Side-chain swaps in a minibinder against an Azospira metal-binding protein

The target was a metal-binding protein from Azospira.

Target sequence: MLNRRLLLCLALLAPALPLHAQEGGAPVIEIFHESACRPCGEWEAQLRANGFTVRRNEVVSVASTRRWLAVPENFASFVTARTGGYIIEGPVPPALIRQLLKEKPVALGLARAGTPAPAGQTELMFWGGRSAPFPAAP

Starting binder sequence: DSPEEAAELLDMIAENLDELSPRERRIVKRLFNRYRDPILDANNPEARAAPMRELLEEIMEELSQ

Computed backbone of the complex, before any changes:
Amino acid sequence: MLNRRLLLCLALLAPALPLHAQEGGAPVIEIFHESACRPCGEWEAQLRANGFTVRRNEVVSVASTRRWLAVPENFASFVTARTGGYIIEGPVPPALIRQLLKEKPVALGLARAGTPAPAGQTELMFWGGRSAPFPAAP
Amino acid sequence: DSPEEAAELLDMIAENLDELSPRERRIVKRLFNRYRDPILDANNPEARAAPMRELLEEIMEELSQ
């Protein structure tokens, strides 16, 4: 039953797509911000440096965007984004966004209060305004 | 069902997830992951009500089995 030749064939038959074995390739993040947002530009650069494809949307009001996305007001920040079916409110470090997308917790998304970073800790945010600590990534 | 009521129910499920069995938690997480994109892709809170209701209904049906 155990067949070393079969195992080697399976390894050789693996397509040359190990970089895309994870679903969807590079993660896409849509960012919504108002004009003249310098902290947004810095955050976008961090996201791109960490492998995100950033789609930027300059809006008249981020507050209106938060209402569309039903982001609870207690999390409100200067920038709102969505990625992988989650909402990111504030300039969350890219590593924590990647961890979110890997763990896929039952939550609305991540929030980080404050400008400029790192004014607050990143936390899971829930639909009714509750929050929980998001695991610290070493 | 309003989007606000659906949000409250989702919060209650998420808050009590640890009280579910490991099998029940896997069911809830699987269903949530299925509906996460439809819920977020809706253009306004009213449009989100339908996929949120569908998620809640499937959770209740699966957990009753």

All structures and binding outcomes described here were predicted by computation, and none was measured.

1. The interface after swapping binder alanine 14 to methionine was predicted to be far less stable than in the starting design, which remained the reference, meaning the best design so far. Ala14, on the first helix, had rested against the target's Phe126. With methionine, the binder could not be placed reliably, suggesting that there was little room for a long side chain.

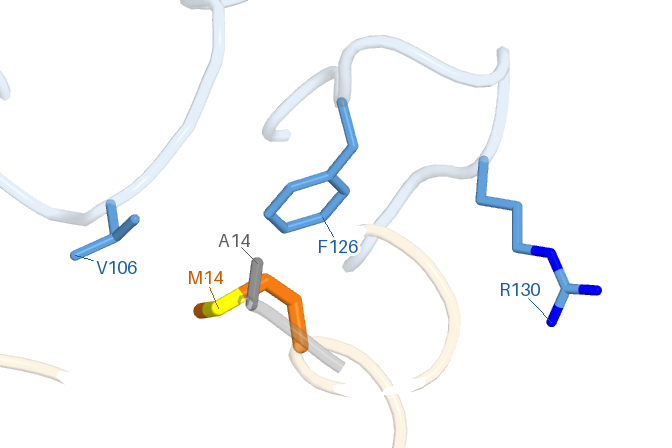
Binder alanine 14 to methionine, with the old side chain in gray, the new one in orange, and target Val106, Phe126 and Arg130 in blue. Here and below, any dashes link polar atoms that lie close in one sampled model; the text counts only contacts that most of the models share.

2. Swapping aspartate 11 to tyrosine, also on the binder's first helix, lowered predicted affinity, and the swap was dropped. Asp11 had lain against target Phe126 and Trp127 and hydrogen-bonded to the backbone of Trp127 and Gly128. The variant had no well-defined bound arrangement, perhaps because an aromatic ring was too bulky to sit so near the target's backbone.

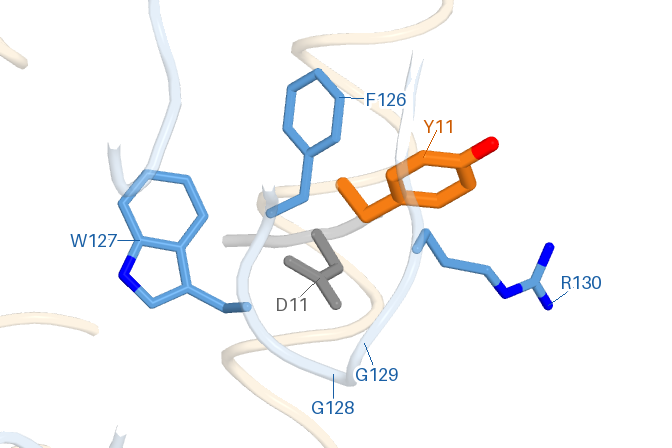
Binder aspartate 11 to tyrosine, beside the target stretch from Phe126 to Arg130.

3. When glutamate 15 to alanine and phenylalanine 32 to histidine were introduced together, predicted binding improved, and this design became the reference. On the first helix, Ala15 gave up the glutamate's salt bridge to target Arg130. On the second, His32 kept the phenylalanine's contacts with target Tyr86, Val106 and Trp127, lost Pro105, and added a hydrogen bond to the backbone of Ala107. Elsewhere, binder Asp11 gained contact with target Gly128 and the Arg130 backbone, binder Val28 met target Val106, and binder Asn33 left target Lys104. Histidine offers both a flat ring and hydrogen-bonding nitrogens, which may have suited this site, but neither swap was tested alone.

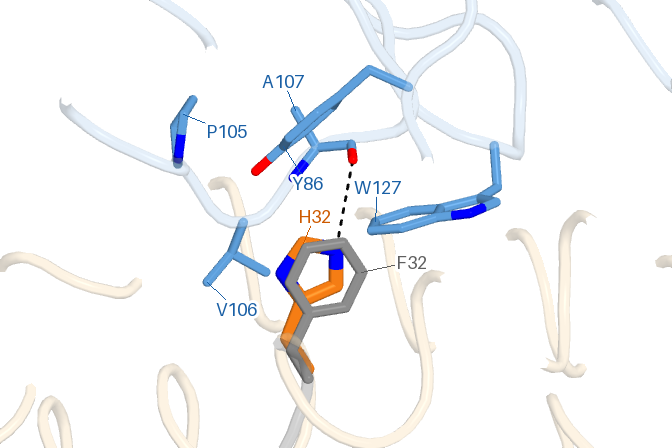
Binder phenylalanine 32 to histidine, among target Tyr86, Pro105, Val106, Ala107 and Trp127.

4. The consequence of swapping binder aspartate 11 to methionine and arginine 36 to lysine was a predicted loss in complex formation, so the reference stood. Met11 touched only target Trp127 and lacked the aspartate's hydrogen bonds to the backbone from Trp127 to Arg130. Lys36, on the second helix, reproduced the arginine's contacts with target Gly84, Gly85 and Tyr86. The contacts pointed toward position 11, although a cost from the lysine could not be excluded.

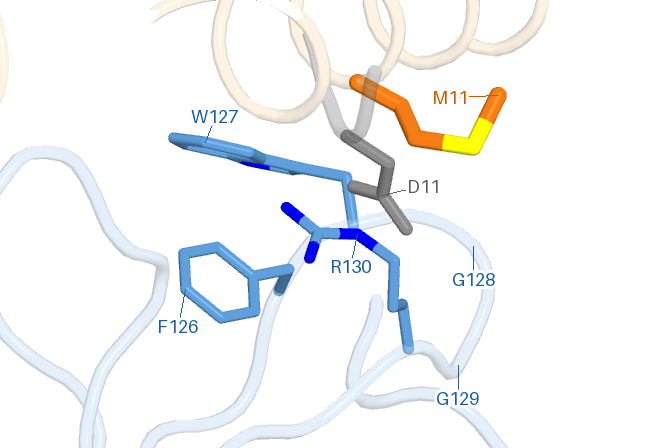
Binder aspartate 11 to methionine, with target Phe126, Trp127, Gly128, Gly129 and Arg130.

5. The predicted affinity after swapping asparagine 44 to serine trailed that of the reference by a wide margin, and asparagine was kept. Asn44 sat in a binder loop and only grazed target Trp68, yet the variant found no dependable position on the target. So faint a contact did not explain the result.

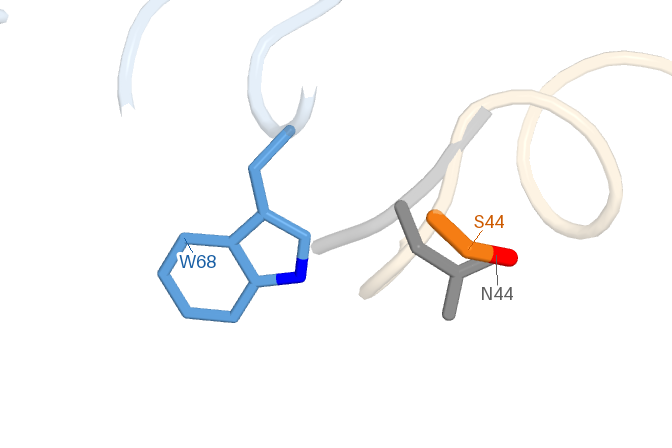
Binder asparagine 44 to serine near target Trp68, with the variant overlaid on the earlier design's pose.

6. The modelled interface after swapping binder valine 28 to tryptophan and proline 45 to threonine was much less stable, and both swaps were discarded. Val28 on the second helix had leaned on target Val106, and Pro45 on the third had met target Trp68. No convincing complex emerged for the variant. Tryptophan may have crowded its neighbor, or losing the rigid proline may have altered the start of the third helix; the trial could not separate these effects.

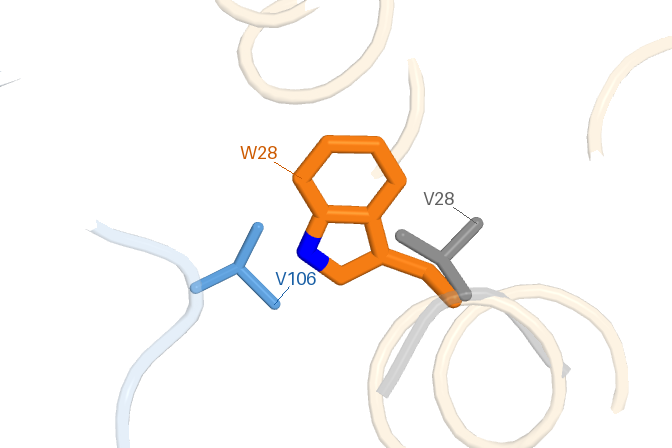
Binder valine 28 to tryptophan near target Val106, with the variant superimposed on the earlier design's pose.

7. Swapping binder histidine 32 to asparagine sharply lowered predicted affinity, so histidine stayed. His32 had nestled among target Tyr86, Val106 and Trp127 while hydrogen-bonding to the Ala107 backbone, whereas the variant's placement was uncertain. Asparagine can also form hydrogen bonds, but it lacks a ring. Since both phenylalanine and histidine had supported a defined complex, an aromatic surface probably mattered here.

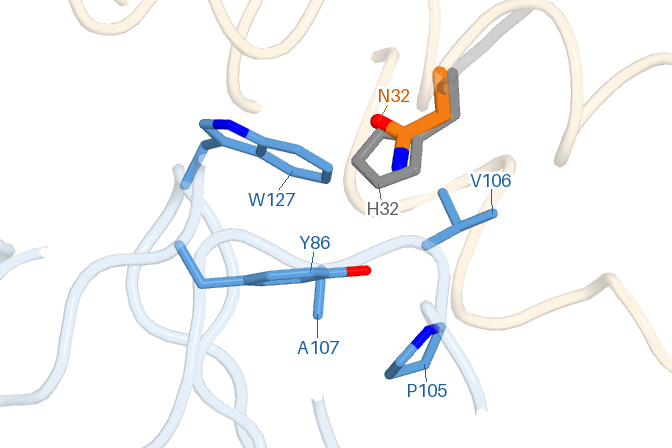
Binder histidine 32 to asparagine, among target Tyr86, Pro105, Val106, Ala107 and Trp127.

8. When arginine 36 to histidine was introduced into the reference, predicted binding was greatly weakened, and the swap was set aside. Arg36 had stretched along target Gly85 and Tyr86 and hydrogen-bonded to the backbone of Gly84. With histidine, no clear binding mode remained. Lysine had preserved those contacts in trial 4, suggesting that the site called for a long, flexible, positively charged donor.

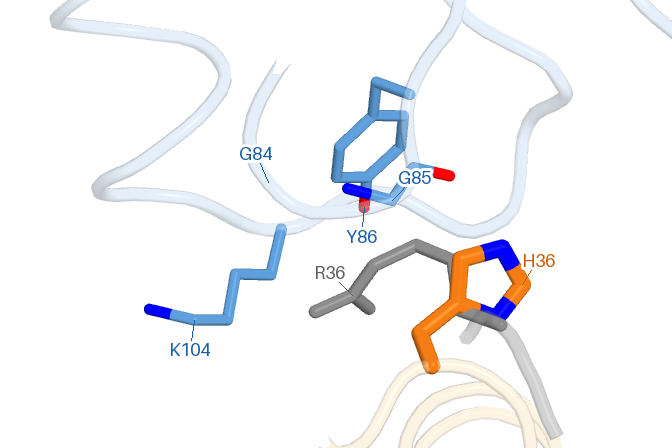
Binder arginine 36 to histidine near target Gly84, Gly85, Tyr86 and Lys104, with the variant overlaid on the earlier design's pose.

9. Swapping leucine 40 to valine, on the binder's second helix, brought a large predicted gain in complex formation, and the variant became the reference. In the preceding reference, Leu40 had contacted only target Gly85 and Ile87. Val40 also reached Arg82 and Tyr86, and its backbone hydrogen-bonded to Arg82. The shorter hydrophobic side chain may have let the helix settle closer. Leucine had made these same contacts in the starting design, however, so the advantage was probably a better fit rather than an interaction unique to valine.

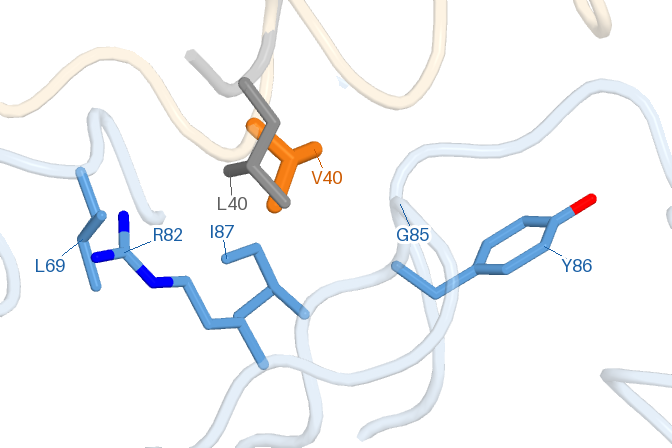
Binder leucine 40 to valine, with target Leu69, Arg82, Gly85, Tyr86 and Ile87.

10. The computed affinity after swapping alanine 7 to tyrosine, on the first helix, fell below that of the reference, which was retained. Tyr7 kept the alanine's contact with target Trp127 and added Ala70. Binder Asp11 gained a salt bridge to target Arg130 but lost its contact with Phe126 and its hydrogen bond to the Trp127 backbone. Binder His32 also lost its bond to target Ala107. The larger side chain seemed to gain contact at the expense of existing interactions.

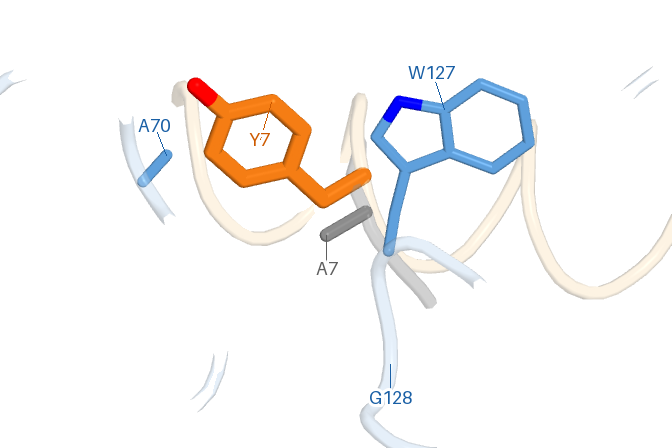
Binder alanine 7 to tyrosine, beside target Ala70, Trp127 and Gly128.

11. The interface after swapping lysine 29 to arginine, on the binder's second helix, was predicted to be less stable, and lysine stayed. Lys29 had hydrogen-bonded to the backbone of target Glu103, while Arg29 merely brushed target Val106. The binder shifted, separating its Asp11 from target Trp127 and breaking the hydrogen bonds from its Asp37 and Val40 to target Gly85 and Arg82, respectively. Charge alone was apparently insufficient, perhaps because arginine's broad tip fitted differently from lysine's compact amine.

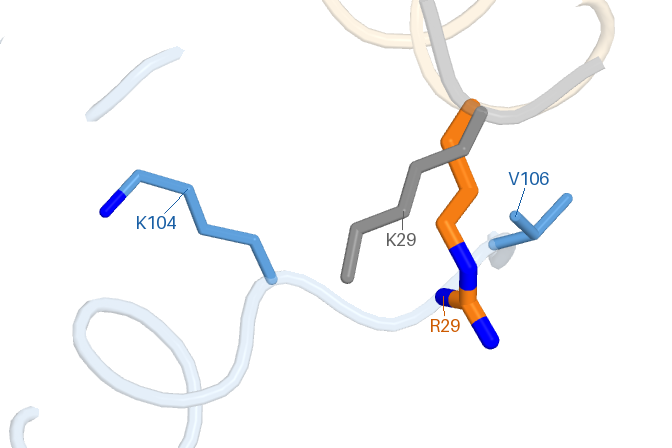
Binder lysine 29 to arginine near target Lys104 and Val106, with the old binder overlaid on the new pose.

12. Swapping binder aspartate 11 to glycine raised predicted affinity, and this design became the reference. Gly11 gave up the hydrogen bonds to the target's backbone and only skimmed Phe126, Trp127 and Arg130. However, binder Ala14 gained contact with target Val106 and Trp127, and binder Ala15 with target Phe126, while binder Ala7 eased away from Trp127. Removing the side chain plausibly let this part of the helix lie closer, a reading consistent with the setbacks involving tyrosine and methionine at this position.

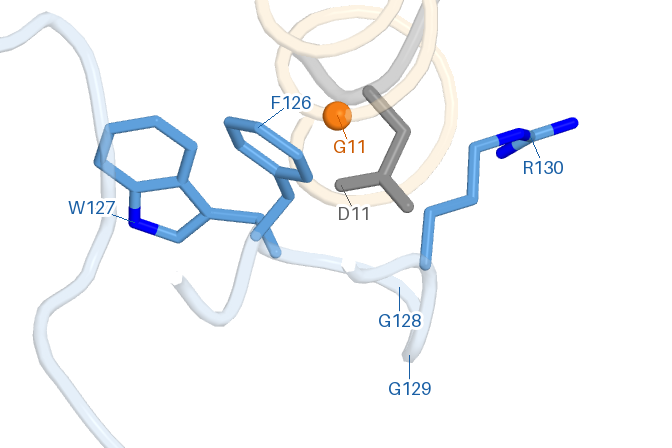
Binder aspartate 11 to glycine, beside the target stretch from Phe126 to Arg130.

13. When glutamate 8 to isoleucine and arginine 36 to asparagine were introduced into the reference, modelled binding was severely weakened, and neither was kept. Glu8 on the first helix had formed a salt bridge with target Arg130, and binder Arg36 had engaged target Gly84, Gly85 and Tyr86. The variant had no trustworthy bound position. Isoleucine cannot form a salt bridge and asparagine lacks arginine's reach, so either swap or both could have been responsible.

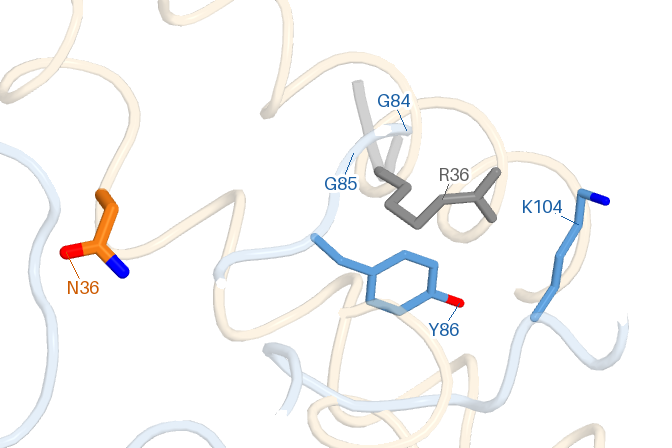
Binder arginine 36 to asparagine near target Gly84, Gly85, Tyr86 and Lys104, with the variant superimposed on the earlier design's pose.

14. The consequence of swapping binder alanine 7 to tyrosine and aspartate 37 to glutamate was a large predicted loss in complex formation, leaving the reference unchanged. Tyr7 pressed against target Ala70 and Trp127, where alanine had made only faint contact. Position 37, on the second helix, stayed marginal near target Gly85. The binder moved, however: its Val40 left target Tyr86 and Ile87, and its Arg48 lost a hydrogen bond to target Trp68 and approached the like-charged target Arg82. That rearrangement probably mattered, but it could not be assigned to one swap.

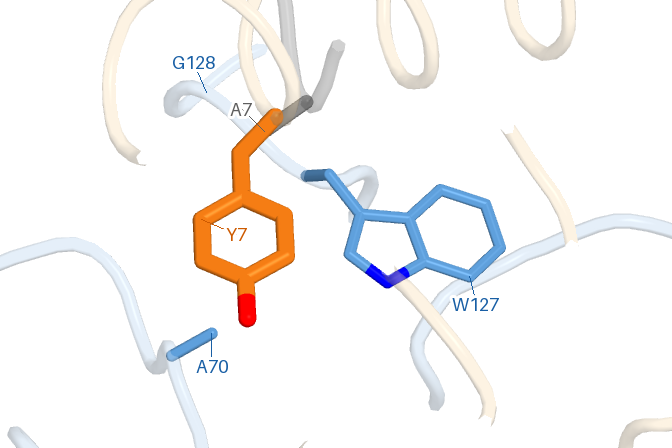
Binder alanine 7 to tyrosine, with target Ala70, Trp127 and Gly128.

15. The expected affinity after swapping arginine 48 to threonine fell far short of the reference's, so arginine remained. From the binder's third helix, Arg48 had lain across target Leu69 and Ala70 and hydrogen-bonded to the backbone of Trp68. The variant could not be positioned with any certainty. A short, branched threonine was probably unable to span the same gap.

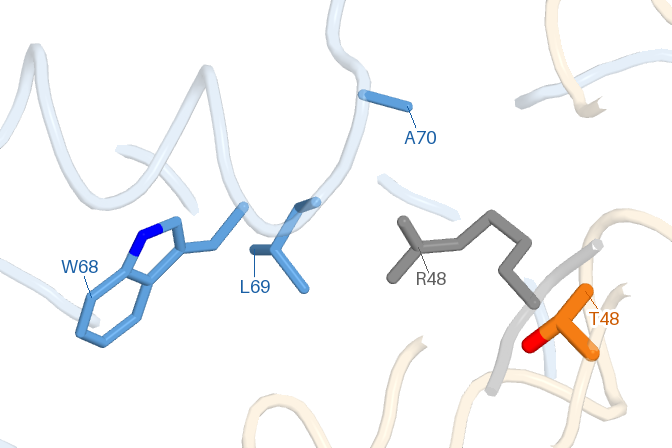
Binder arginine 48 to threonine near target Trp68, Leu69 and Ala70, with the variant overlaid on the earlier design's pose.

16. The interface after swapping methionine 52 to histidine, on the binder's third helix, was computed to be far less stable, and the swap was dropped. Both side chains touched target Trp127, but in the variant binder Val40 lost its backbone hydrogen bond to target Arg82 and its contacts with Gly85 and Tyr86. A rigid, polar ring in place of a flexible, hydrophobic chain may have disturbed the seating of the neighboring helix.

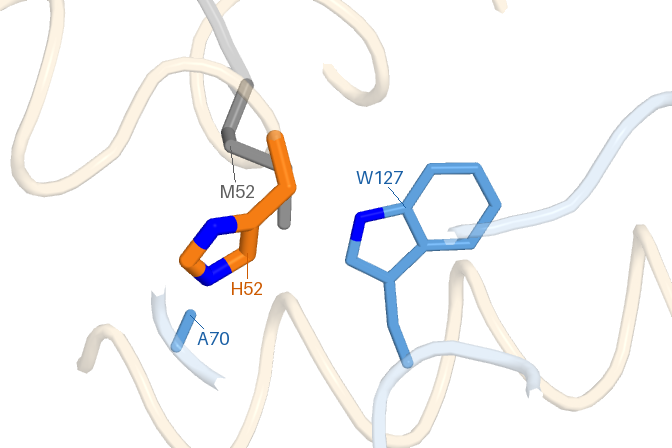
Binder methionine 52 to histidine, beside target Ala70 and Trp127.

17. Swapping binder alanine 7 to tyrosine and aspartate 41 to asparagine left predicted affinity about the same, and the reference was kept. Tyr7 again replaced the alanine's light touch with contacts to target Ala70 and Trp127. Position 41, on the second helix, only grazed target Arg82 with either side chain. Both swaps may have been neutral in this setting, or their effects may have cancelled.

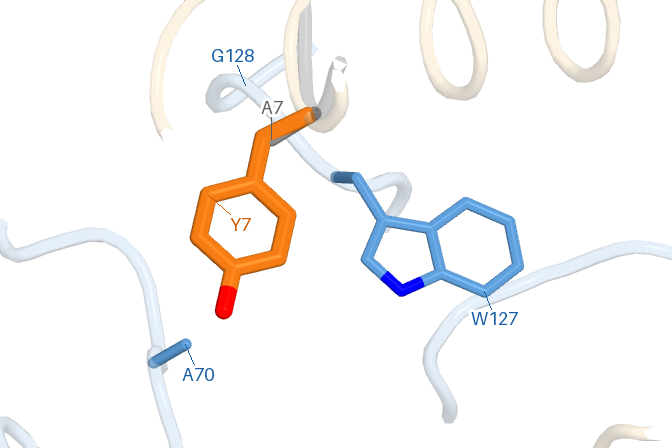
Binder alanine 7 to tyrosine, near target Ala70, Trp127 and Gly128.

The best design overall came from trial 12 and was predicted to bind far better than the start, with a confidently modelled interface. It carried aspartate 11 to glycine, glutamate 15 to alanine, phenylalanine 32 to histidine, and leucine 40 to valine.

Final binder sequence: DSPEEAAELLGMIAANLDELSPRERRIVKRLHNRYRDPIVDANNPEARAAPMRELLEEIMEELSQ

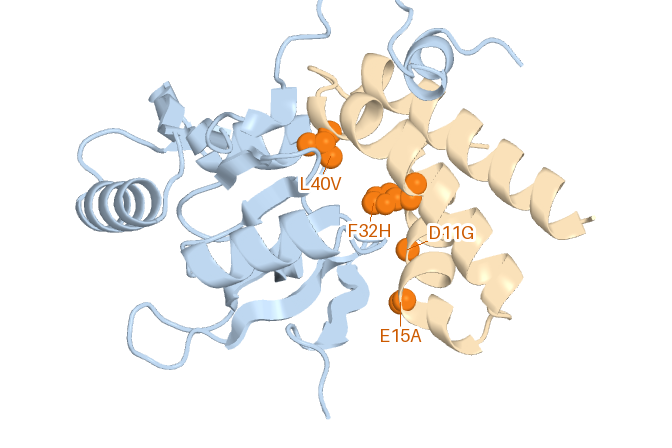
The whole final complex, with the target in pale blue, the binder in pale orange, and side chains that differ from the start as orange spheres.

On the binder's first helix, the predictions favored small residues facing target Phe126 and Trp127: glycine at 11, alanine at 14 and, less certainly, alanine at 15. Around them, binder Leu10 and Leu17 met target Trp127 and Val106, while binder Glu8 and Met12 engaged target Arg130. On the second helix, they favored a ring at 32, with histidine also bonding to the target's backbone, and a compact hydrophobic valine at 40. Binder Val28 and Met52 supplied further nonpolar contact with target Val106 and Trp127.

The predictions also favored long, positively charged side chains that reached the target's backbone: binder Lys29, Arg36 and Arg48 bonded to target Glu103, Gly84 and Trp68, respectively. They argued against bulk at binder positions 11 and 14, shorter side chains at 36 and 48, arginine at 29, asparagine at 32, serine at 44 and histidine at 52. Tyrosine at 7 added contact but never featured in a predicted improvement, so filling more of the surface was no substitute for keeping the helices closely seated.